A phenylalanine in a loop, flanked by hydrophobic helices, marks the site studied here on the transcriptional regulator MraZ from Candidatus Cloacimonadota. The binder is a helical miniprotein of 92 residues. All structures and binding effects below are predicted, and none is measured.

Target sequence: MVKSGEKKGESLSLSGCHSHSVDHKGRIFIPSKLRKKVIDKNKRTVAVTRGFDKCLSIYSLTVWKEFEGKLLALPQSKRKNRFIVRYFLENKEEVEVDSQGRIKIPQHLLDYAVIEKEVIIAGVLNRIEVWNPEIHKKEIEGMESIKDEILESLEI

Starting binder: GEAERRRARLEIAFRIARREMGDFVTEEQLERIERRIRKLAEERPLTPNQLFNIFFRLFFRYSGSPGNPERFSSAADGFMFNMMIEFLADFQ

The two are predicted to dock like this:
Amino acid sequence: MVKSGEKKGESLSLSGCHSHSVDHKGRIFIPSKLRKKVIDKNKRTVAVTRGFDKCLSIYSLTVWKEFEGKLLALPQSKRKNRFIVRYFLENKEEVEVDSQGRIKIPQHLLDYAVIEKEVIIAGVLNRIEVWNPEIHKKEIEGMESIKDEILESLEI
Amino acid sequence: GEAERRRARLEIAFRIARREMGDFVTEEQLERIERRIRKLAEERPLTPNQLFNIFFRLFFRYSGSPGNPERFSSAADGFMFNMMIEFLADFQ
Repeated sequence: MVKSGEKKGESLSLSGCHSHSVDHKGRIFIPSKLRKKVIDKNKRTVAVTRGFDKCLSIYSLTVWKEFEGKLLALPQSKRKNRFIVRYFLENKEEVEVDSQGRIKIPQHLLDYAVIEKEVIIAGVLNRIEVWNPEIHKKEIEGMESIKDEILESLEI
Repeated sequence: GEAERRRARLEIAFRIARREMGDFVTEEQLERIERRIRKLAEERPLTPNQLFNIFFRLFFRYSGSPGNPERFSSAADGFMFNMMIEFLADFQ
């Protein structure tokens, strides 16, 4: 259980990163606090796809259908839009959350995100992100150097 | 050039942020946010994820602890989606 608002009170999205092992079958545990983001009432199926970065995103099916609707509304005459639609829809998988709170991530998604033995699991707005720990660390370190500059710029 | 392209992308991000999140700050605050981000972008290239997070933090800070966090979060989702539409293809 992650206490919100302590040392990371400036996190404007969901706080709390969780380190977990990937088992030999490619399953990861979803922390119970984060499960309510992706499990609709009476539905244990979630959508897993490529993330906004070099990571994976997990959505509830309700959130996924809203996202999918926005993708399908994009004008298909534009190459950029066709690429984005392929990026998310061709690589989306629906997987079940088992009774122990685990999901099996298909190998092609593990390969995309360069996930092997460990993951960082983070709640972000309306989704869960799953990261290779080294890639996540580099992203966090980049943001920390920018954060000090942002705090200084808030003086009026 | 690449620098010119980055500046053009930044102005697109500002337009999206104004549309999706502008109701949470005053015009004066929004201009300060944009001015600061423009200055940061001159000093270093920013990834779209970094840019989104910078905008999100500044909007959240100027709005205070939101009295309507669901509305703020919904606006942020729209902002992120539109940023993704504009910039994700450039990473491939």

That phenylalanine is the target's F52. Initially, binder helix 4 lies against it and the target's F67, L71 and I84, while helix 3 runs along the target's M143 to L154. Each mutant is built on and compared with the parent, the best design so far. Mutations always refer to the binder.

F52L ranks about level with the parent. The binder's F52, in helix 3, rests against target L125, and the smaller leucine finds no lasting partner. That contact appears dispensable, but the parent stays.

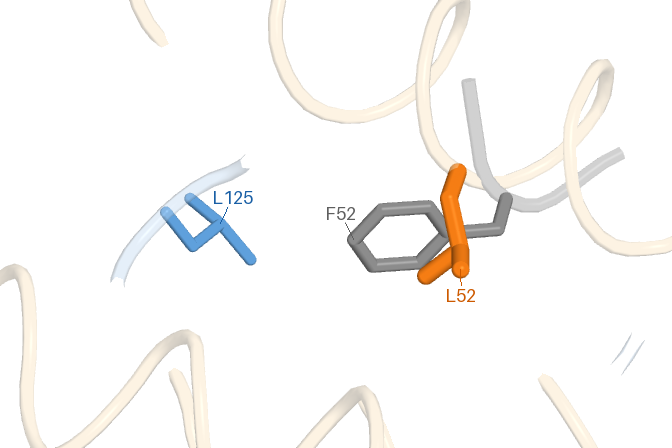
F52L near target L125, with the old side chain gray, the new one orange and target residues blue. Here and below, any dashes link polar atoms that lie close in one sampled model; some don't hold up in repeat predictions, and the text doesn't count them.

I54F/E86R ranks far worse, and the complex can no longer be placed reliably. In the parent, I54 of helix 3 sits against target I146 and I150, and E86 of helix 4 forms a salt bridge with target K80. A ring may crowd the first site and a positive charge may be repelled at the second; either could be responsible.

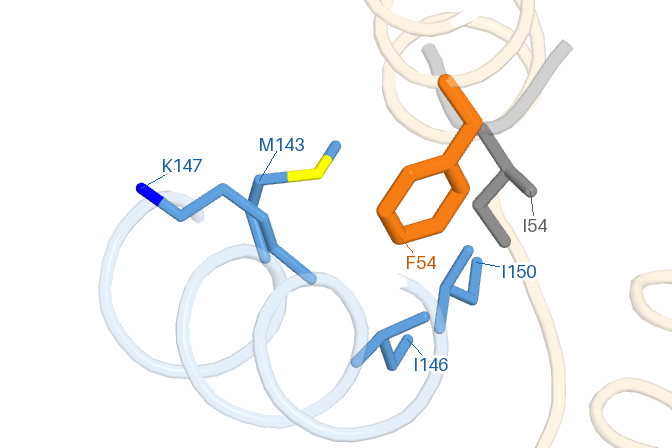
I54F among target M143, I146, K147 and I150.

R36N/L46Y is predicted to be harmless, with no gain. In helix 2, asparagine gives up the arginine's hydrogen bonds to target S153 and the E149 backbone. The loop tyrosine settles against target I146, which leucine only grazes. The changes may offset each other or both matter little.

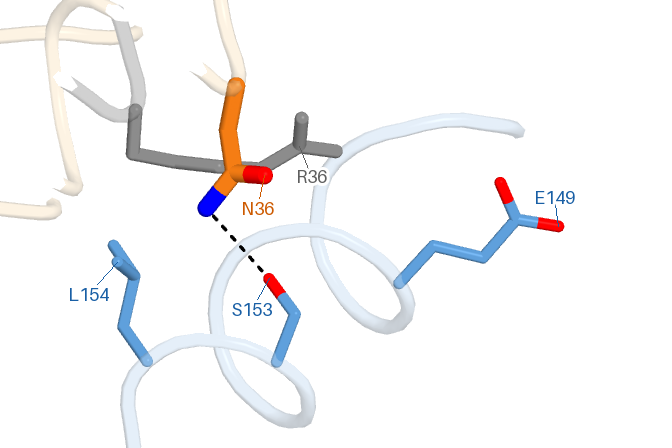
R36N beside target E149, S153 and L154.

R44V/R61N leaves the ranking essentially unchanged. Valine keeps the binder loop against target I146 but loses a hydrogen bond to S145 and a salt bridge to E149. In helix 3, N61 lets go of target L154. Neither arginine seems essential.

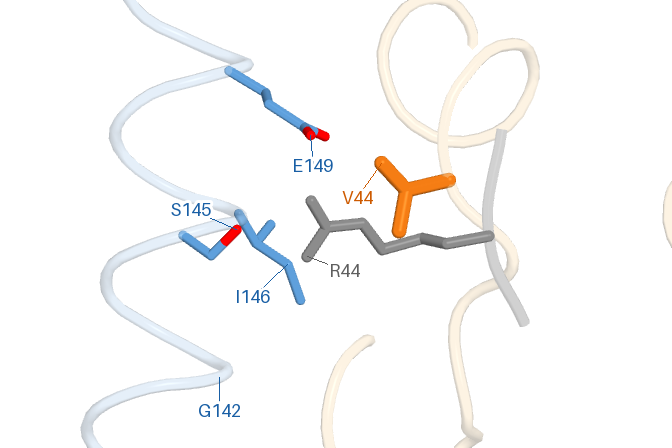
R44V with target G142, S145, I146 and E149.

F60L is neither superior nor inferior by the score. Neither side chain at this helix 3 position holds a consistent target contact, which fits the flat result.

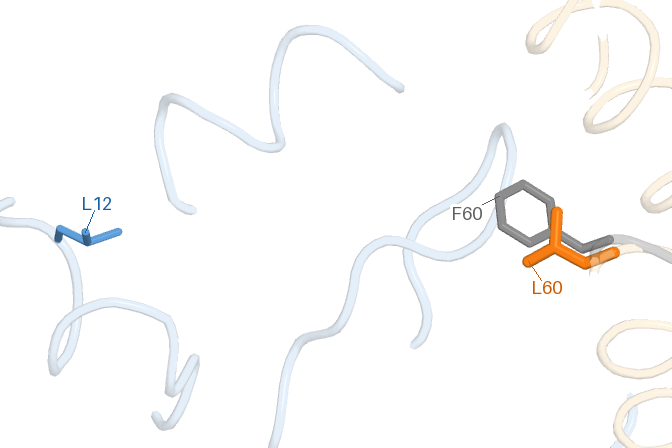
F60L near target L12.

P48F/Q50Y is predicted to leave binding much as it is. Early in helix 3, F48 reaches target F52, which proline does not. Y50 keeps the glutamine's contact with target M143, adds G142 and I146, and hydrogen-bonds to the G142 backbone. This extra contact brings no clear return, and the parent stands.

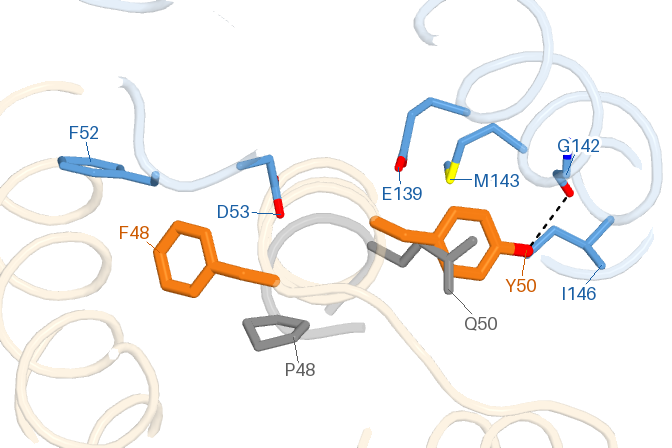
P48F/Q50Y with target F52, G142, M143 and I146.

I85V ranks better and becomes the parent. Both side chains at this helix 4 position lie against target L74 and I84, so the contacts do not explain the gain. Being one carbon shorter, valine may fit more comfortably.

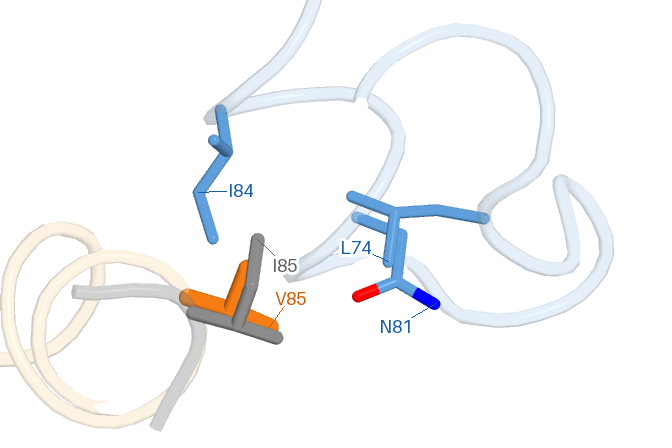
I85V beside target L74, N81 and I84.

R44S/D77F ranks alongside the new parent and is set aside. Serine loses the loop's contacts with target S145 and I146. In helix 4, phenylalanine trades the aspartate's L125 contact and N126 hydrogen bond for packing against target F52, Y59, F67, K70 and N126. Position 77 apparently need not be acidic.

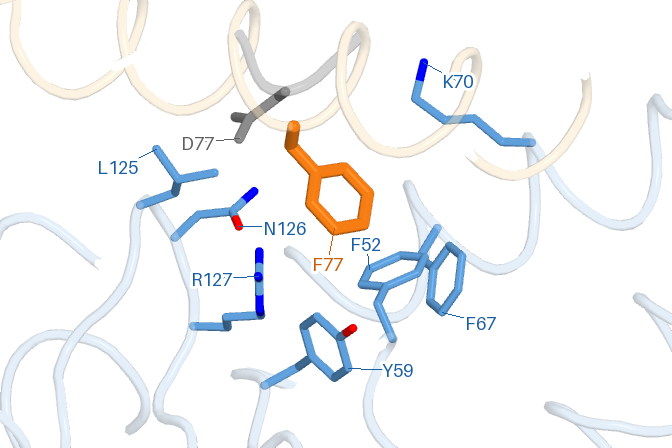
D77F among target F52, Y59, F67, K70 and N126.

S74N/M80Q/F91W is predicted to strengthen binding, and all three mutations carry forward. Position 74 in helix 4 stays out of regular contact. Further along, M80 only brushes target L125 and R127, whereas Q80 lies against target F52 and hydrogen-bonds to R127. In the terminal loop, W91 gains a grip that F91 lacks, packing against target F52 and hydrogen-bonding to its backbone. Enclosing that residue plausibly helps, but the binder also shifts, and no single mutation can take the credit.

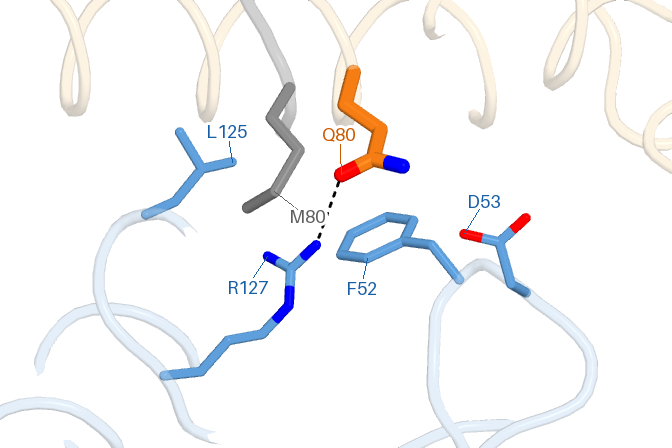
M80Q with target F52, D53, L125 and R127.

F60Y/V85I is inferior by the score and is dropped. Binder position 60 now touches target L12 with either ring. Position 85 keeps its packing on target L74 and I84 and its backbone hydrogen bond to K80. The contacts again say little. Reversing the helpful valine substitution is the likelier cause, though the tyrosine may contribute.

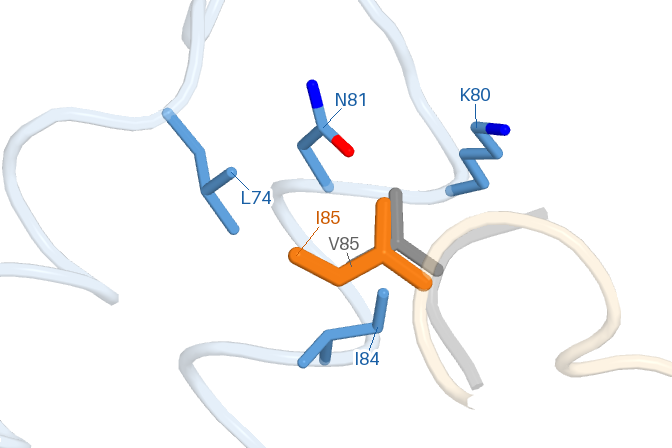
V85I beside target L74, K80, N81 and I84.

A76E/D77E is predicted to impair binding severely, leaving no trustworthy complex. In the parent's helix 4, A76 skims target L125, while D77 touches L125, hydrogen-bonds to N126 and pairs with R127. Long, charged side chains may be hard to accommodate so close to a leucine, although their separate effects are unknown.

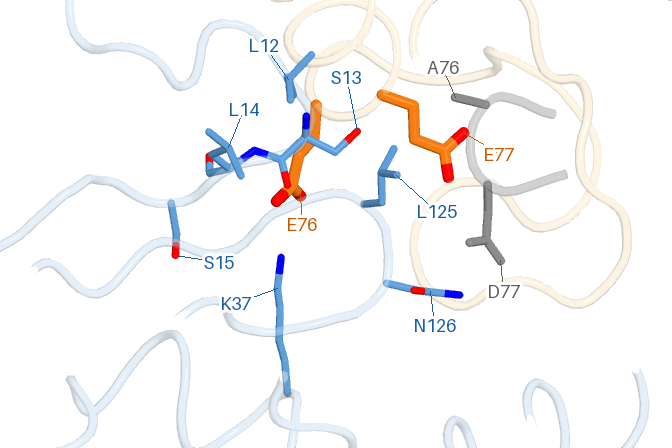
A76E/D77E, laid onto the parent's pose, near target L14, K37, L125 and N126.

F81N ranks far worse, and the binding mode becomes uncertain. The binder's F81 projects from helix 4 into a patch formed by target F67, K70, L71 and L74. A small polar amide probably leaves this largely hydrophobic surface poorly covered. As a lone mutation, it points directly to the importance of position 81.

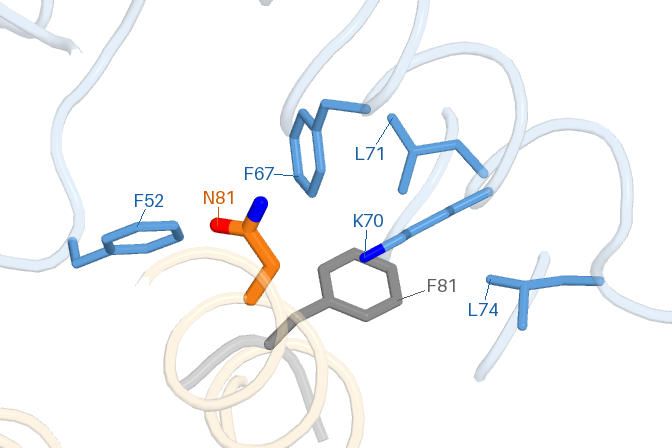
F81N facing target F52, F67, K70, L71 and L74.

Q50E is predicted to be harmless but no improvement. Glutamate has nearly the shape of glutamine and keeps helix 3 against target M143, so a negative charge seems tolerable here.

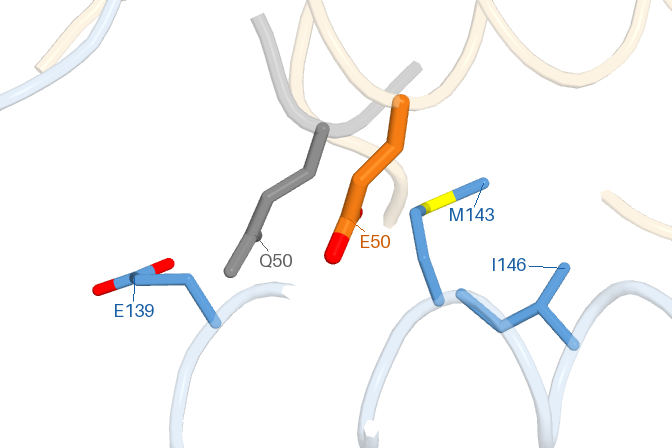
Q50E near target E139, M143 and I146.

Q50K/F56E/Q80L is predicted to weaken binding greatly, with no dependable placement. The parent's Q50 touches target M143, F56 in helix 3 covers target L12 and L125, and Q80 engages target F52 and R127. Putting a carboxylate between leucines is a plausible cause, but the new lysine and the loss of the amide at position 80 cannot be excluded.

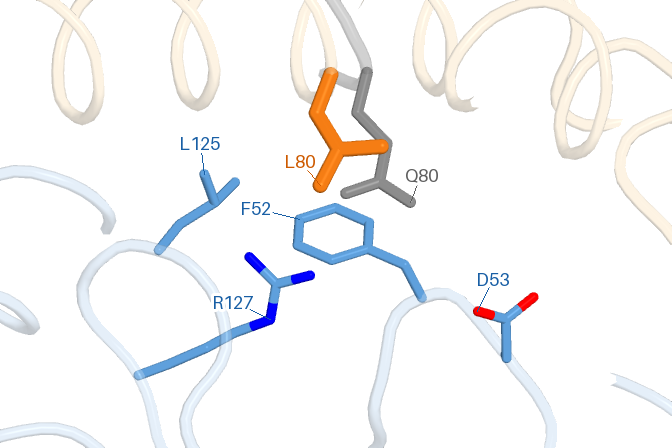
Q80L with target F52, D53, L125 and R127.

I54V/Q80N/Q92Y is far inferior by the score, and its position on the target is unresolved. Valine shortens the side chain lying against target M143 and I146, and asparagine shortens the one reaching R127. Tyrosine replaces a terminal glutamine that hydrogen-bonds to the backbone of target F52. Lost reach or added bulk could each disturb the fit.

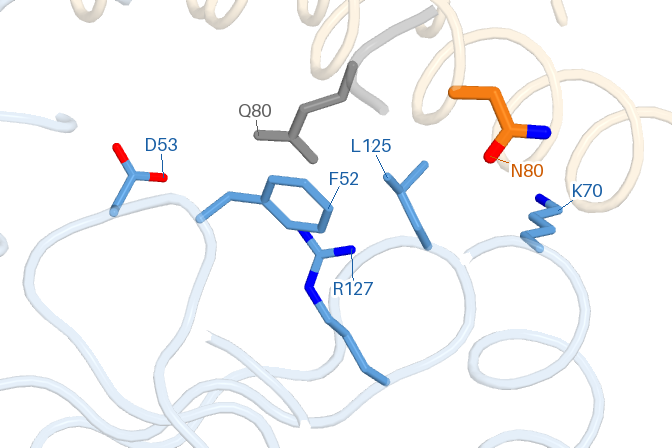
Q80N, laid onto the parent's pose, near target F52, D53, L125 and R127.

Q80I ranks about the same as the parent, which is retained. Isoleucine still rests against target F52 but cannot hydrogen-bond to R127. That bond therefore looks optional, and its loss alone is unlikely to explain the collapse of the mutants carrying Q80L or Q80N.

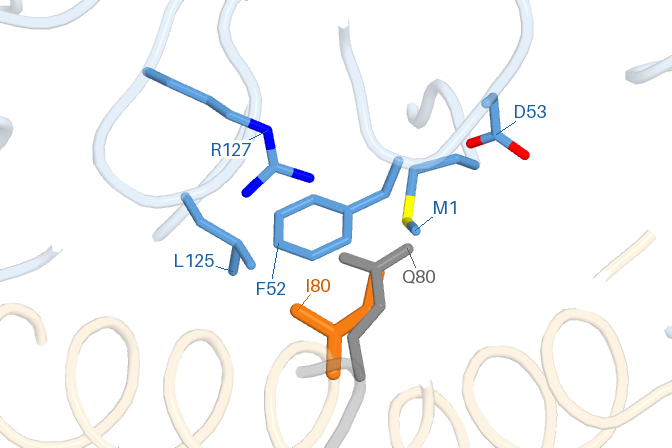
Q80I beside target F52, D53, L125 and R127.

D77A/F81L is predicted to improve binding and becomes the parent. Alanine gives up the hydrogen bond to target N126 and the salt bridge to R127, and only lightly touches its surroundings. Leucine keeps target F67, K70 and L71, loses L74 and gains F52. Binder S73 also comes against target N126. Smaller nonpolar side chains may let helix 4 seat better, though the two contributions cannot be separated. Unlike asparagine, leucine preserves the hydrophobic character of position 81.

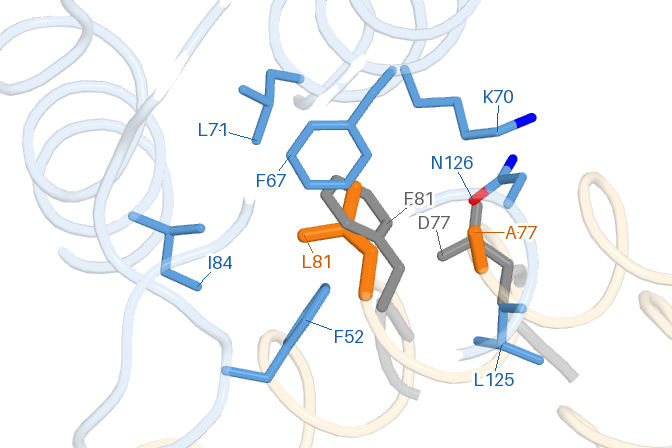
D77A/F81L among target F52, F67, K70, L71, L125 and N126.

A76T makes no clear difference to the ranking and is not kept. Threonine, like alanine, sits against target L125. Binder F72 gains a contact with that leucine, while Q80 loses its hydrogen bond to target R127. There seems to be room for a slightly larger neutral residue.

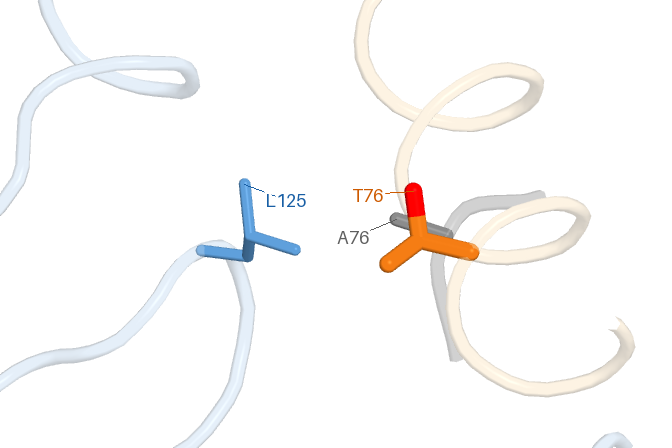
A76T against target L125.

The best design overall carries S74N/D77A/M80Q/F81L/I85V/F91W. It ranks far better than the start, and its interface is predicted with confidence.

Final binder: GEAERRRARLEIAFRIARREMGDFVTEEQLERIERRIRKLAEERPLTPNQLFNIFFRLFFRYSGSPGNPERFSNAAAGFQLNMMVEFLADWQ

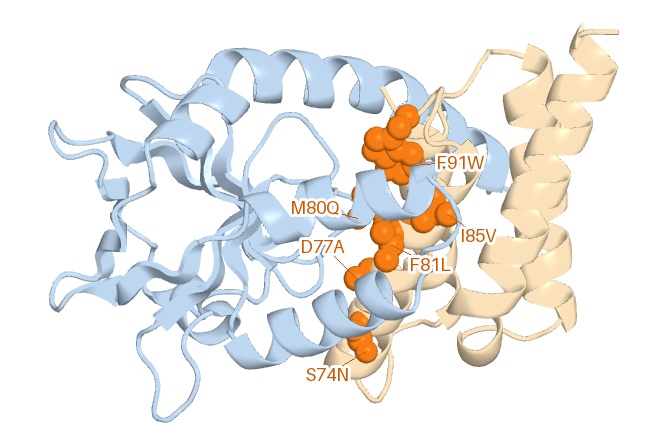
The whole final complex, with the target pale blue, the binder pale orange and side chains that differ from the start as orange spheres.

The predictions favor a binder whose helix 4 fits closely against the target's hydrophobic surface. Binder position 81 needs a hydrophobic side chain for target F67 and L71, with leucine in the best design. Position 85 prefers valine to isoleucine against target L74 and I84. Binder Q80, L81, M84 and W91 surround target F52, and L88 extends the packing to target F83 and I84. Position 80 accepts glutamine or isoleucine, and small neutral residues suit positions 76 and 77.

In helix 3, the predictions favor keeping I54 against target I146 and I150, and F56 against target L14 and L125, although neither is mutated alone. The binder's polar contacts from positions 36, 44 and 77 appear replaceable, and extra aromatic packing from positions 46, 48 and 50 brings no evident gain. The clearest thing to avoid is a small polar residue at 81. Glutamate at 56 or at 76 and 77 together, a size change at 54 and arginine at 86 also deserve caution, though each appears only in combinations that rank far worse.